Designing a nanobody against cytidine deaminase

The surface of cytidine deaminase that this nanobody covers is made of a helix near the amino terminus and two neighbouring strands joined by a turn. It offers a binder charged side chains, a hydrophobic patch and some exposed backbone. All structures and binding effects described here are computed predictions, not measurements.

Target sequence: MNVSLDAKHRLIRLACEVRKHAYAPYSNYLVGAALLTKEGAIFSGCNVENASYGLTCCAERVAIFKAVSEKALEWLAMAIVTKDGGAPCGACRQVMNEFNSDLLVLLGDEKGNLLREMTLKQLLPDAFGPYNLNLTHGLNATT

Starting nanobody: DVQLQASGGGSVQAGGSLRLSCVASQNISLFISIGWYRQVPGSQRERVALIFENEVEYAGSVEGRFTISRDNAKNSIYLQMNNLKPEDSAVYYCRAANEGSYWGQGTQVTVSS

Co-folded model of the target and the binder:
Amino acid sequence: MNVSLDAKHRLIRLACEVRKHAYAPYSNYLVGAALLTKEGAIFSGCNVENASYGLTCCAERVAIFKAVSEKALEWLAMAIVTKDGGAPCGACRQVMNEFNSDLLVLLGDEKGNLLREMTLKQLLPDAFGPYNLNLTHGLNATT
Amino acid sequence: DVQLQASGGGSVQAGGSLRLSCVASQNISLFISIGWYRQVPGSQRERVALIFENEVEYAGSVEGRFTISRDNAKNSIYLQMNNLKPEDSAVYYCRAANEGSYWGQGTQVTVSS
């Protein structure tokens, strides 16, 4: 399914709006995310930091957890908005890859500009994922 | 705050036709997707037909027999169901989605052999 330009801009605007709700007292780095599902629903999230930094939850993961909690497991695109359009961290790339290695990732800035479009494969080449575990265990049992 | 009102269900003999309607409380052109789903008691709700932006998809079991359409002027979503079979019997729900997901109340379709 192809994601239209209008849908991409809608995702960026929603990520901009939710970014304002970020809880980021330690970094002051506000991130918003908006995840578009194959069913046309959008799940948004913002980063939630913790004094124990390893417990920090990025915006992308908040959006993903909302979607998974409603059994929305088929995704088309994720918009990620930061001040200047930075890319997601490696941990968030790995979590996104668990569900869709072909996910379209849209990078925007705080002004709502769509700056870059990339696939998750481009962001996490040769990734470890469910194929490596499920296909290996299932297929390798006899072959 | 979006309301969807489904109608058009009923009883029909196998081979017959029904047209389901769903009226939205706001402009349906604002949704990324609109569709019809069905559920048999005790089973998961399954997608029957979907308009995603301007692309249409059907479940394999209904392709060629069912047609989804919309009328933006009437804020209405339709499902034309032809050549109905007993296995098409279910509660049919319309759905619209964008930032949220909104469901109609359902309309019963019963196909007798």
């Amino acid at each position: 399914m192809n994601v239209s330009l209008d849908a991409k801009h809608r995702l960026i605007r929603l990520a901009c709006e939710v970014r304002k709700h970020a809880y980021a007292p330690y970094s002051n780095y506000l991130v918003g995310a908006a995840l578009l599902t194959k069913e046309g629903a959008i799940f948004s999230g913002c980063n939630v930091e913790n004094a124990s930094y390893g417990l920090t939850c990025c915006a992308e993961r908040v959006a993903i957890f909302k979607a998974v909690s409603e059994k929305a497991l088929e995704w088309l695109a994720m918009a990620i908005v930061t001040k200047d359009g930075g890319a997601p961290c490696g941990a968030c790339r790995q979590v996104m890859n668990e569900f869709n290695s072909d996910l379209l990732v849209l990078l925007g800035d705080e002004k709502g500009n769509l700056l870059r479009e990339m696939t998750l494969k481009q962001l996490l080449p040769d990734a470890f994922g469910p194929y490596n575990l499920n296909l290996t265990h299932g297929l390798n049992a006899t072959t | 705050d979006v309301q969807l009102q489904a109608s058009g269900g009923g009883s029909v003999q196998a081979g017959g036709s029904l047209r389901l309607s769903c009226v939205a409380s706001q402009n349906i052109s604002l949704f990324i997707s609109i569709g019809w789903y069905r559920q048999v008691p005790g089973s998961q709700r399954e997608r029957v037909a979907l308009i995603f932006e301007n692309e249409v998809e059907y479940a394999g079991s209904v392709e060629g027999r069912f047609t989804i359409s919309r009328d933006n002027a009437k804020n209405s979503i339709y499902l034309q169901m032809n050549n109905l079979k007993p296995e098409d019997s279910a509660v049919y729900y319309c759905r619209a989605a964008n930032e949220g997901s909104y469901w109609g109340q359902g309309t019963q379709v019963t196909v007798s052999s």

Residues are numbered sequentially along each chain, not by an antibody scheme. At the start, the binder's Ser33, Tyr37, Arg47 and Arg95 gather around target Glu39 in the turn, while its Ile32 (CDR1) and Phe52 (CDR2) both rest against target Leu36 and Gly40. Each trial mutates the incumbent, meaning the best design so far.

Trial 1. Is binding lost with I32V, L50T, E55Y and R95Q?

Result: Yes, predicted binding declines sharply. In the incumbent, Ile32 lies against target Arg10, Leu36, Gly40 and Ile42, and Arg95 in CDR3 hydrogen-bonds to the backbone of target Glu39. Leu50 and Glu55 in CDR2 only graze the target. The variant cannot be placed reliably, so reduced packing and a lost hydrogen bond are only plausible causes.

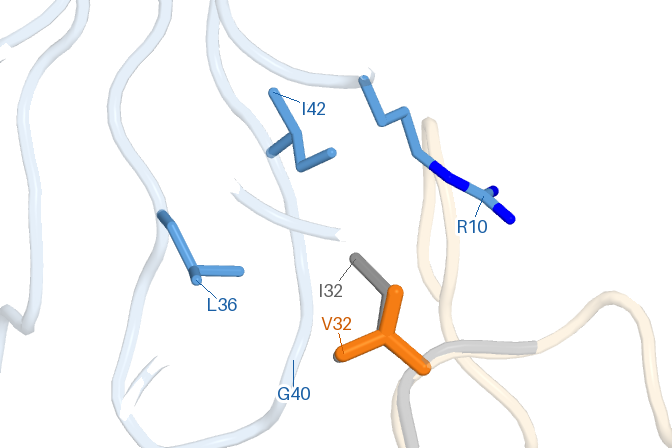
I32V, overlaid on the incumbent's pose, with the old side chain gray, the new one orange, and target Arg10, Leu36, Gly40 and Ile42 blue. Each close-up shows one of several predicted models, with close polar atoms joined by dashes; the text follows the consensus of the predictions, so the two can differ.

Trial 2. Do S33Y and E55L improve, impair or maintain binding?

Result: They likely impair it severely. The binder's Ser33, in CDR1, hydrogen-bonds to the backbone of target Glu39, whereas its Glu55 just brushes target Met1 and Asn2. No dependable complex emerges, perhaps because a tyrosine ring cannot fit so near the turn.

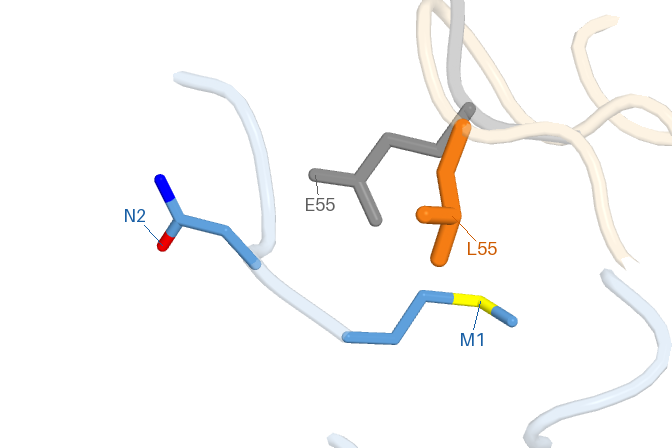
E55L, overlaid on the incumbent's pose, beside target Met1 and Asn2.

Trial 3. Do S33R and F52L leave the target bound more firmly than the incumbent does?

Result: No, far less firmly in the prediction, and with no clear binding mode. The binder's Phe52 covers target Met1, Leu36, Lys38, Gly40 and Leu76. Leucine offers less surface for that job, and arginine may be too large to replace the serine at the turn.

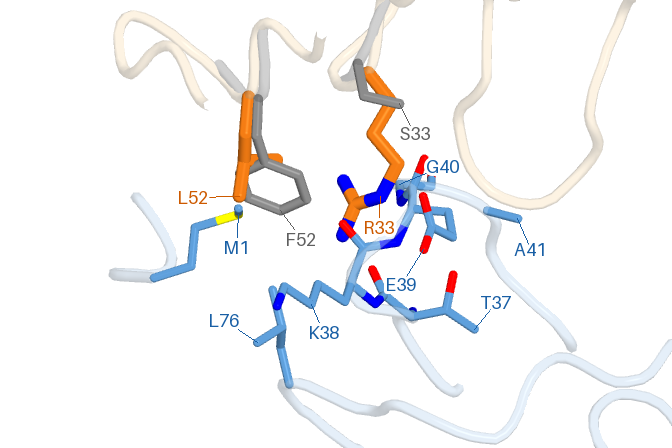
F52L and S33R, overlaid on the incumbent's pose, near target Lys38, Glu39, Gly40 and Leu76.

Trial 4. If the incumbent acquires S33D, E53Y, A97S and E99Q, which way does binding move?

Result: Steeply downward, most likely. Besides Ser33, these mutations replace the binder's Glu53, hydrogen-bonded to target Ser4, and its Ala97 and Glu99, which touch target Gly40 and Leu14 respectively. The new contacts are uncertain, but repulsion between the aspartate and target Glu39 is one candidate explanation.

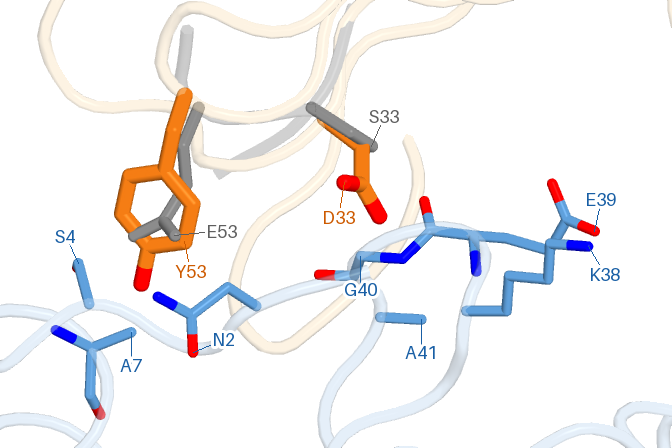
E53Y and S33D, overlaid on the incumbent's pose, near target Ser4, Ala7 and Glu39.

Trial 5. Is the binder improved by L50K, E57Y, R95V and N98L?

Result: It appears not; predicted binding worsens greatly, and no trustworthy pose is found. In the incumbent, Asn98 in CDR3 pairs backbone to backbone with target Ile42, and Glu57 touches target Met1. Valine cannot reproduce the hydrogen bond from binder Arg95 to target Glu39, and the new lysine may sit unfavorably near target Lys38.

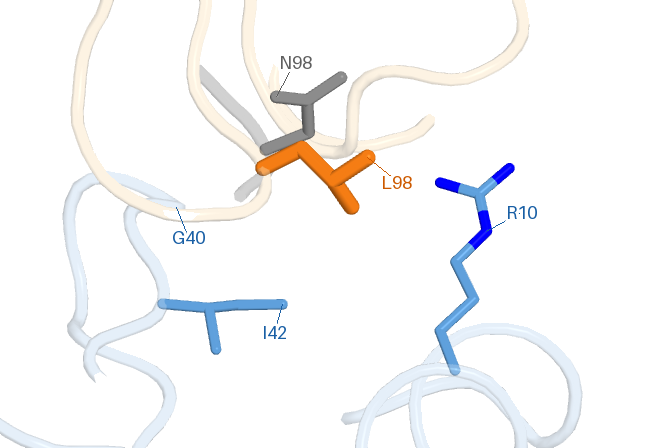
N98L beside target Arg10, Gly40 and Ile42.

Trial 6. Is binding lost with F52Y and E99Y?

Result: Yes, a large decline is predicted. The binder's Phe52 occupies a largely nonpolar site, where an added hydroxyl may lack room or a partner, while its Glu99 leans on target Leu14. Without a credible structure for the variant, either tyrosine could be responsible.

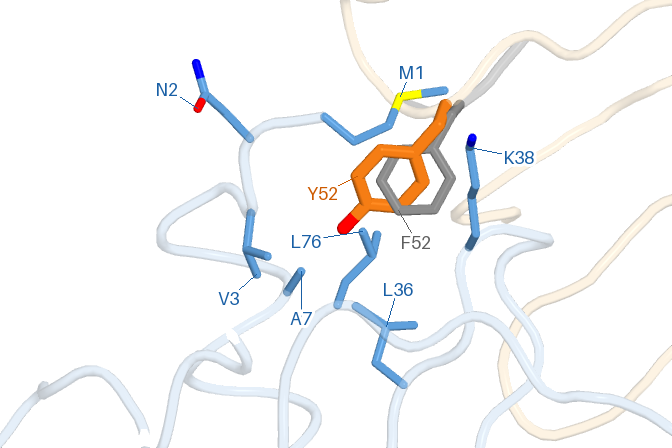
F52Y among target Met1, Leu36, Lys38 and Leu76.

Trial 7. Would you estimate that L30E and N98G improve, impair or maintain binding?

Result: They likely improve it greatly, and both are carried forward in a new incumbent. Binder position 30, in CDR1, keeps its backbone hydrogen bond to target Arg10, and glutamate may add attraction to that positive residue. Binder Gly98 retains the backbone pairing with target Ile42 and extends it to Gly40, suggesting that glycine lets CDR3 fit the strand edge more closely.

Elsewhere, binder Phe52 gains contact with target Glu39, and binder Ala97 with target Ala41, although binder Arg95 gives up its hydrogen bond to the Glu39 backbone. Neither mutation is tested alone, so the credit belongs to the pair.

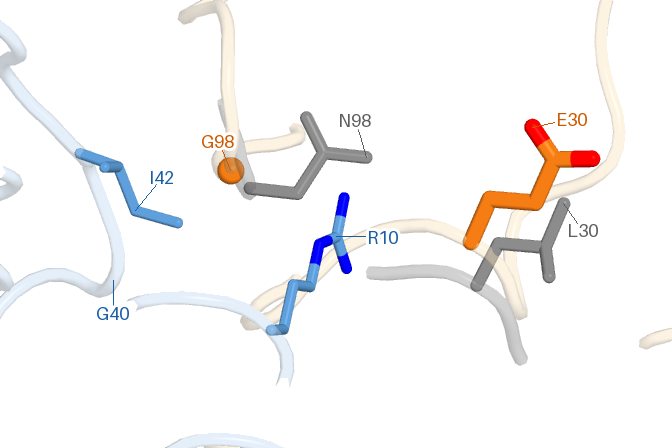
N98G and L30E with target Arg10, Gly40 and Ile42.

Trial 8. With E57D and E99D, is the target held more firmly than by the incumbent?

Result: No, about as firmly by prediction, so neither mutation is kept. Binder Asp99 stays against target Leu14 and adds a salt bridge to Arg10, while the shorter Asp57 in CDR2 no longer reaches target Met1. The gain and loss may cancel, or both may matter little.

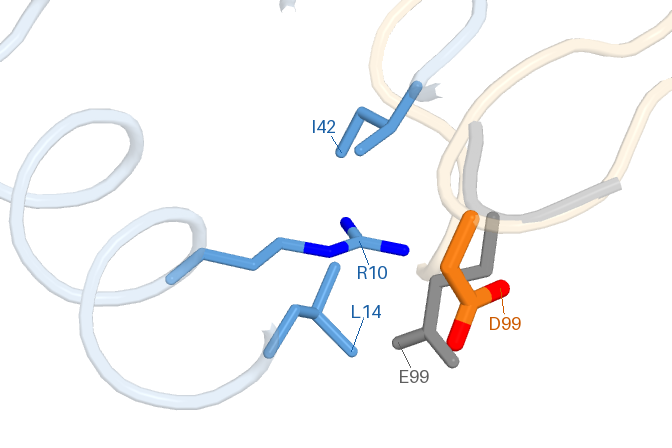
E99D beside target Arg10, Leu14 and Ile42.

Trial 9. Suppose the incumbent acquires R95K and E99Y: where does binding go?

Result: Far downward, most likely. The incumbent's Arg95 forms a salt bridge with target Glu39, which lysine hardly reaches. Binder Tyr99 contacts target Ile42 as well as Leu14. The lost salt bridge is the more obvious suspect, though the tyrosine may carry its own cost.

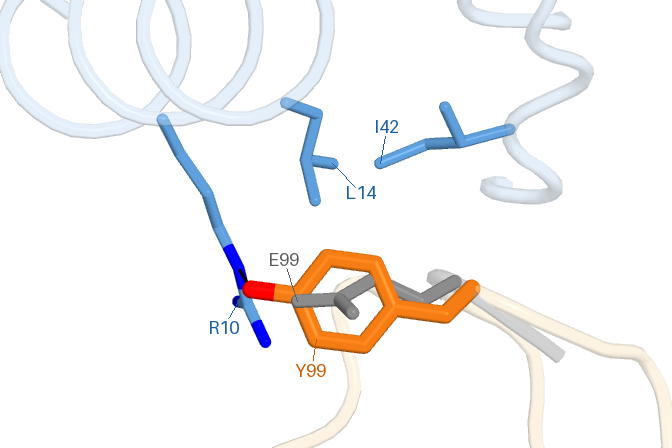
E99Y beside target Arg10, Leu14 and Ile42.

Trial 10. Is the binder improved by E30W and F52Y?

Result: It appears not; computed binding is much weaker, with no settled pose. Binder Glu30 meets target Arg10 through a backbone hydrogen bond that tryptophan could in principle keep, but the negative charge goes and bulk arrives. Tyrosine again brings a hydroxyl to the ring that rests on target Leu36 and Leu76.

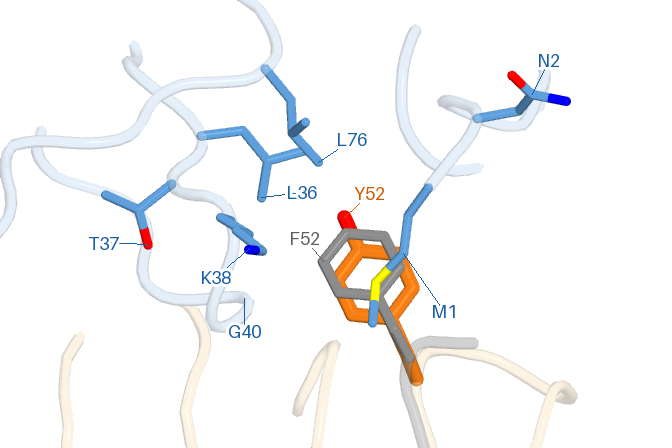
F52Y near target Leu36, Lys38, Gly40 and Leu76.

Trial 11. Is binding lost with S33G, N54D, E99D and G100R?

Result: No, predicted binding is gained, and all four mutations enter the incumbent. Binder Asp99 again forms a salt bridge with target Arg10 while touching Leu14. Binder Gly33 loses the serine's hydrogen bond and only skims target Glu39 and Gly40. Positions 54 in CDR2 and 100 in CDR3 make no lasting target contact before or after. Since the same salt bridge brings no net benefit in trial 8, the contacts do not fully explain this gain.

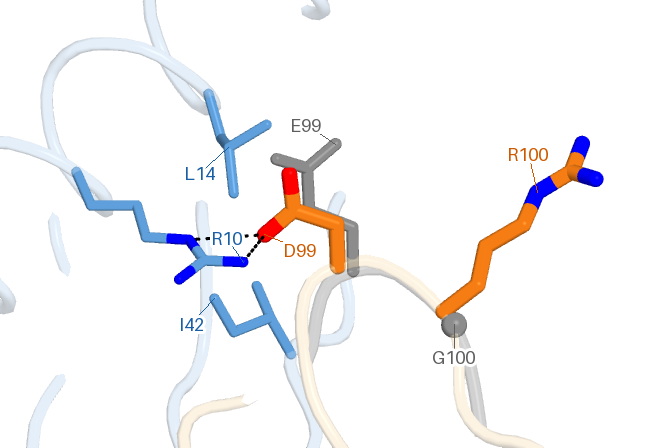
E99D and G100R with target Arg10, Leu14 and Ile42.

Trial 12. Do G98V and D99V improve, impair or maintain binding?

Result: They likely impair it badly, leaving the binder's position unresolved. A branched valine at binder position 98 may distort the backbone that pairs with target Gly40 and Ile42, and valine at 99 has no charge to offer target Arg10.

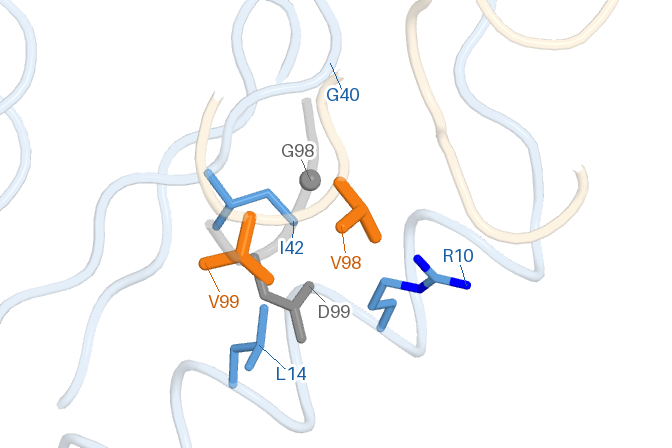
D99V and G98V near target Arg10, Leu14, Gly40 and Ile42.

Trial 13. Do E53Y and D99N leave the target more firmly bound?

Result: No, less firmly, as modelled. In CDR2, Tyr53 trades the glutamate's hydrogen bonds to target Ser4 for hydrogen bonds and packing with target Asp6 and Ala7. Binder Asn99 still touches target Leu14, but its link to Arg10 becomes an ordinary hydrogen bond. The new contacts apparently do not repay the loss of the Ser4 bonds and the salt bridge.

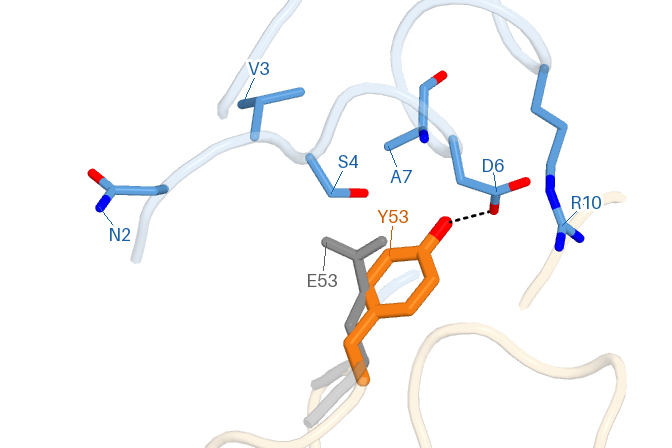
E53Y near target Ser4, Asp6, Ala7 and Arg10.

Trial 14. If the incumbent takes on F52Y and G98H, which way does binding move?

Result: Sharply downward, most likely. Binder Phe52 now rests on target Lys38, Glu39, Gly40 and Leu76, and binder Gly98 lies along the strand edge. Both replacements add atoms at close contacts, so crowding is plausible, although no reliable structure shows it.

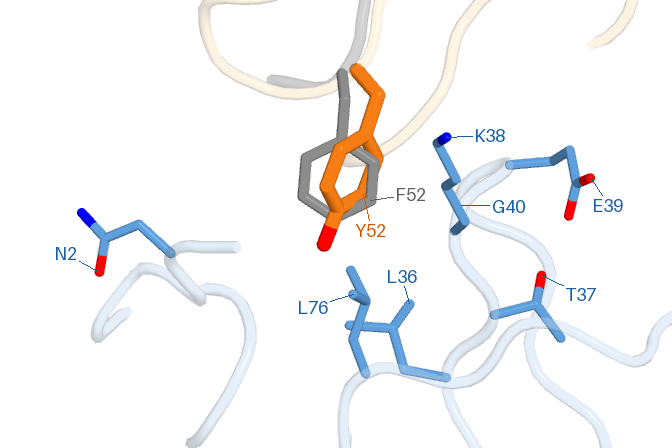
F52Y near target Lys38, Glu39, Gly40 and Leu76.

Trial 15. Is the binder improved by G33D and A97Y?

Result: It appears not; predicted binding falls a long way, and the pose is uncertain. The binder's small Ala97 sits against target Gly40 and Ala41, where tyrosine may not fit. Aspartate at binder position 33 would again put an acid near target Glu39.

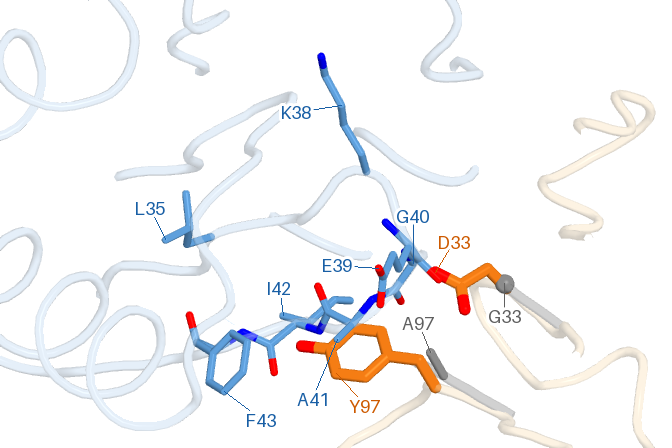
A97Y and G33D, overlaid on the incumbent's pose, near target Glu39, Gly40 and Ala41.

Trial 16. Is binding lost with I32R, F52Y, E55D and G98L?

Result: Yes, modelled binding drops heavily, with no convincing complex. Arginine at binder position 32 would bring positive charge to target Leu36 and Ile42, next to Arg10. The binder's Phe52 and Gly98 contacts are also put at risk, whereas its Glu55 merely grazes target Asn2. No single cause can be assigned.

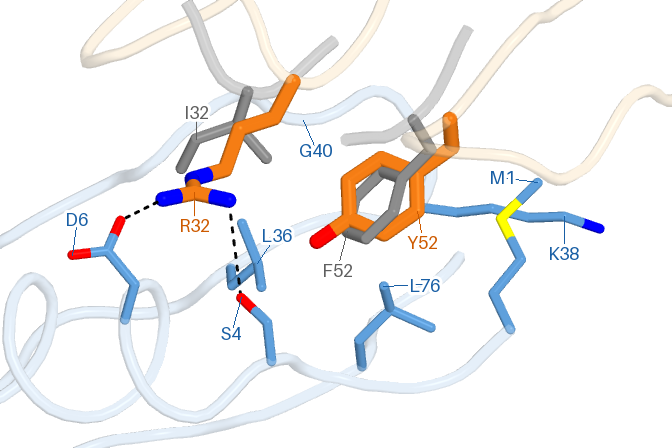
F52Y and I32R with target Leu36, Lys38, Gly40 and Leu76.

Trial 17. Would you expect G33I and E53L to improve, impair or maintain binding?

Result: They likely impair it greatly. The variant has no well-defined placement, but isoleucine at binder position 33 may crowd the turn, and leucine cannot make the glutamate's side-chain hydrogen bonds to target Ser4.

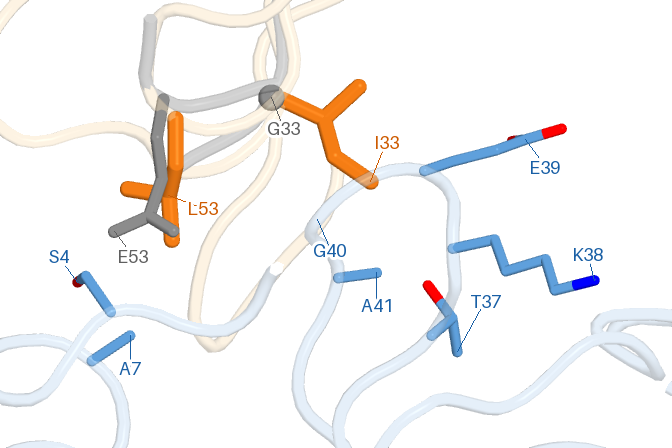
E53L and G33I, overlaid on the incumbent's pose, near target Ser4, Glu39 and Gly40.

Trial 18. Do I32V and G33T leave the target bound more firmly than the incumbent does?

Result: No, far less firmly, according to the prediction. Valine shortens the binder side chain lying against target Arg10, Leu36, Gly40 and Ile42. Threonine restores a hydroxyl at position 33, but with a methyl branch that serine lacks. Lost packing or crowding could explain the drop, though the variant's contacts cannot be established.

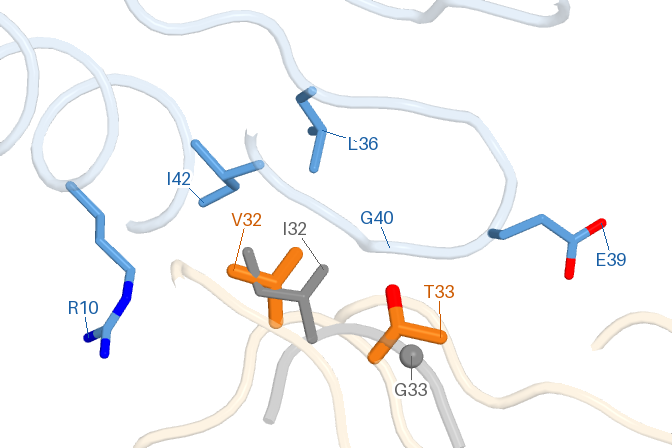
I32V and G33T with target Arg10, Leu36, Glu39, Gly40 and Ile42.

The best design is the one from trial 11. It carries L30E, S33G, N54D, N98G, E99D and G100R, has a confidently modelled interface, and is predicted to bind far better than the starting nanobody.

Final sequence: DVQLQASGGGSVQAGGSLRLSCVASQNISEFIGIGWYRQVPGSQRERVALIFEDEVEYAGSVEGRFTISRDNAKNSIYLQMNNLKPEDSAVYYCRAAGDRSYWGQGTQVTVSS

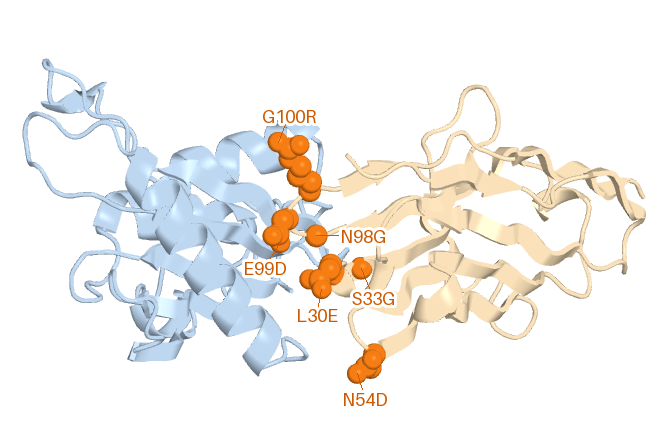
The whole final complex, with the target pale blue, the binder pale orange and the side chains that differ from the start as orange spheres.

The predictions favor a binder that surrounds target Glu39 with complementary groups: salt bridges from Arg47 and Arg95, a hydrogen bond from Tyr37 and packing from Leu50. They favor hydrophobic Ile32 and Phe52 on the binder to cover the patch around target Leu36, Gly40, Ile42 and Leu76. Close to the turn and strand they favor small binder residues, namely Gly33 (or serine), Ala97 and Gly98, whose backbone pairs with target Gly40 and Ile42. Toward the helix they favor acids, with binder Glu30 and Asp99 at target Arg10 and binder Glu53 at target Ser4.

The predictions disfavor designs with bulky, branched or charged residues at binder position 33, larger side chains at 97 or 98, or replacements for Ile32, Phe52, Glu53 or Arg95, even ones as mild as I32V, F52Y and R95K. Because every trial combines mutations, these preferences are inferred from patterns across variants.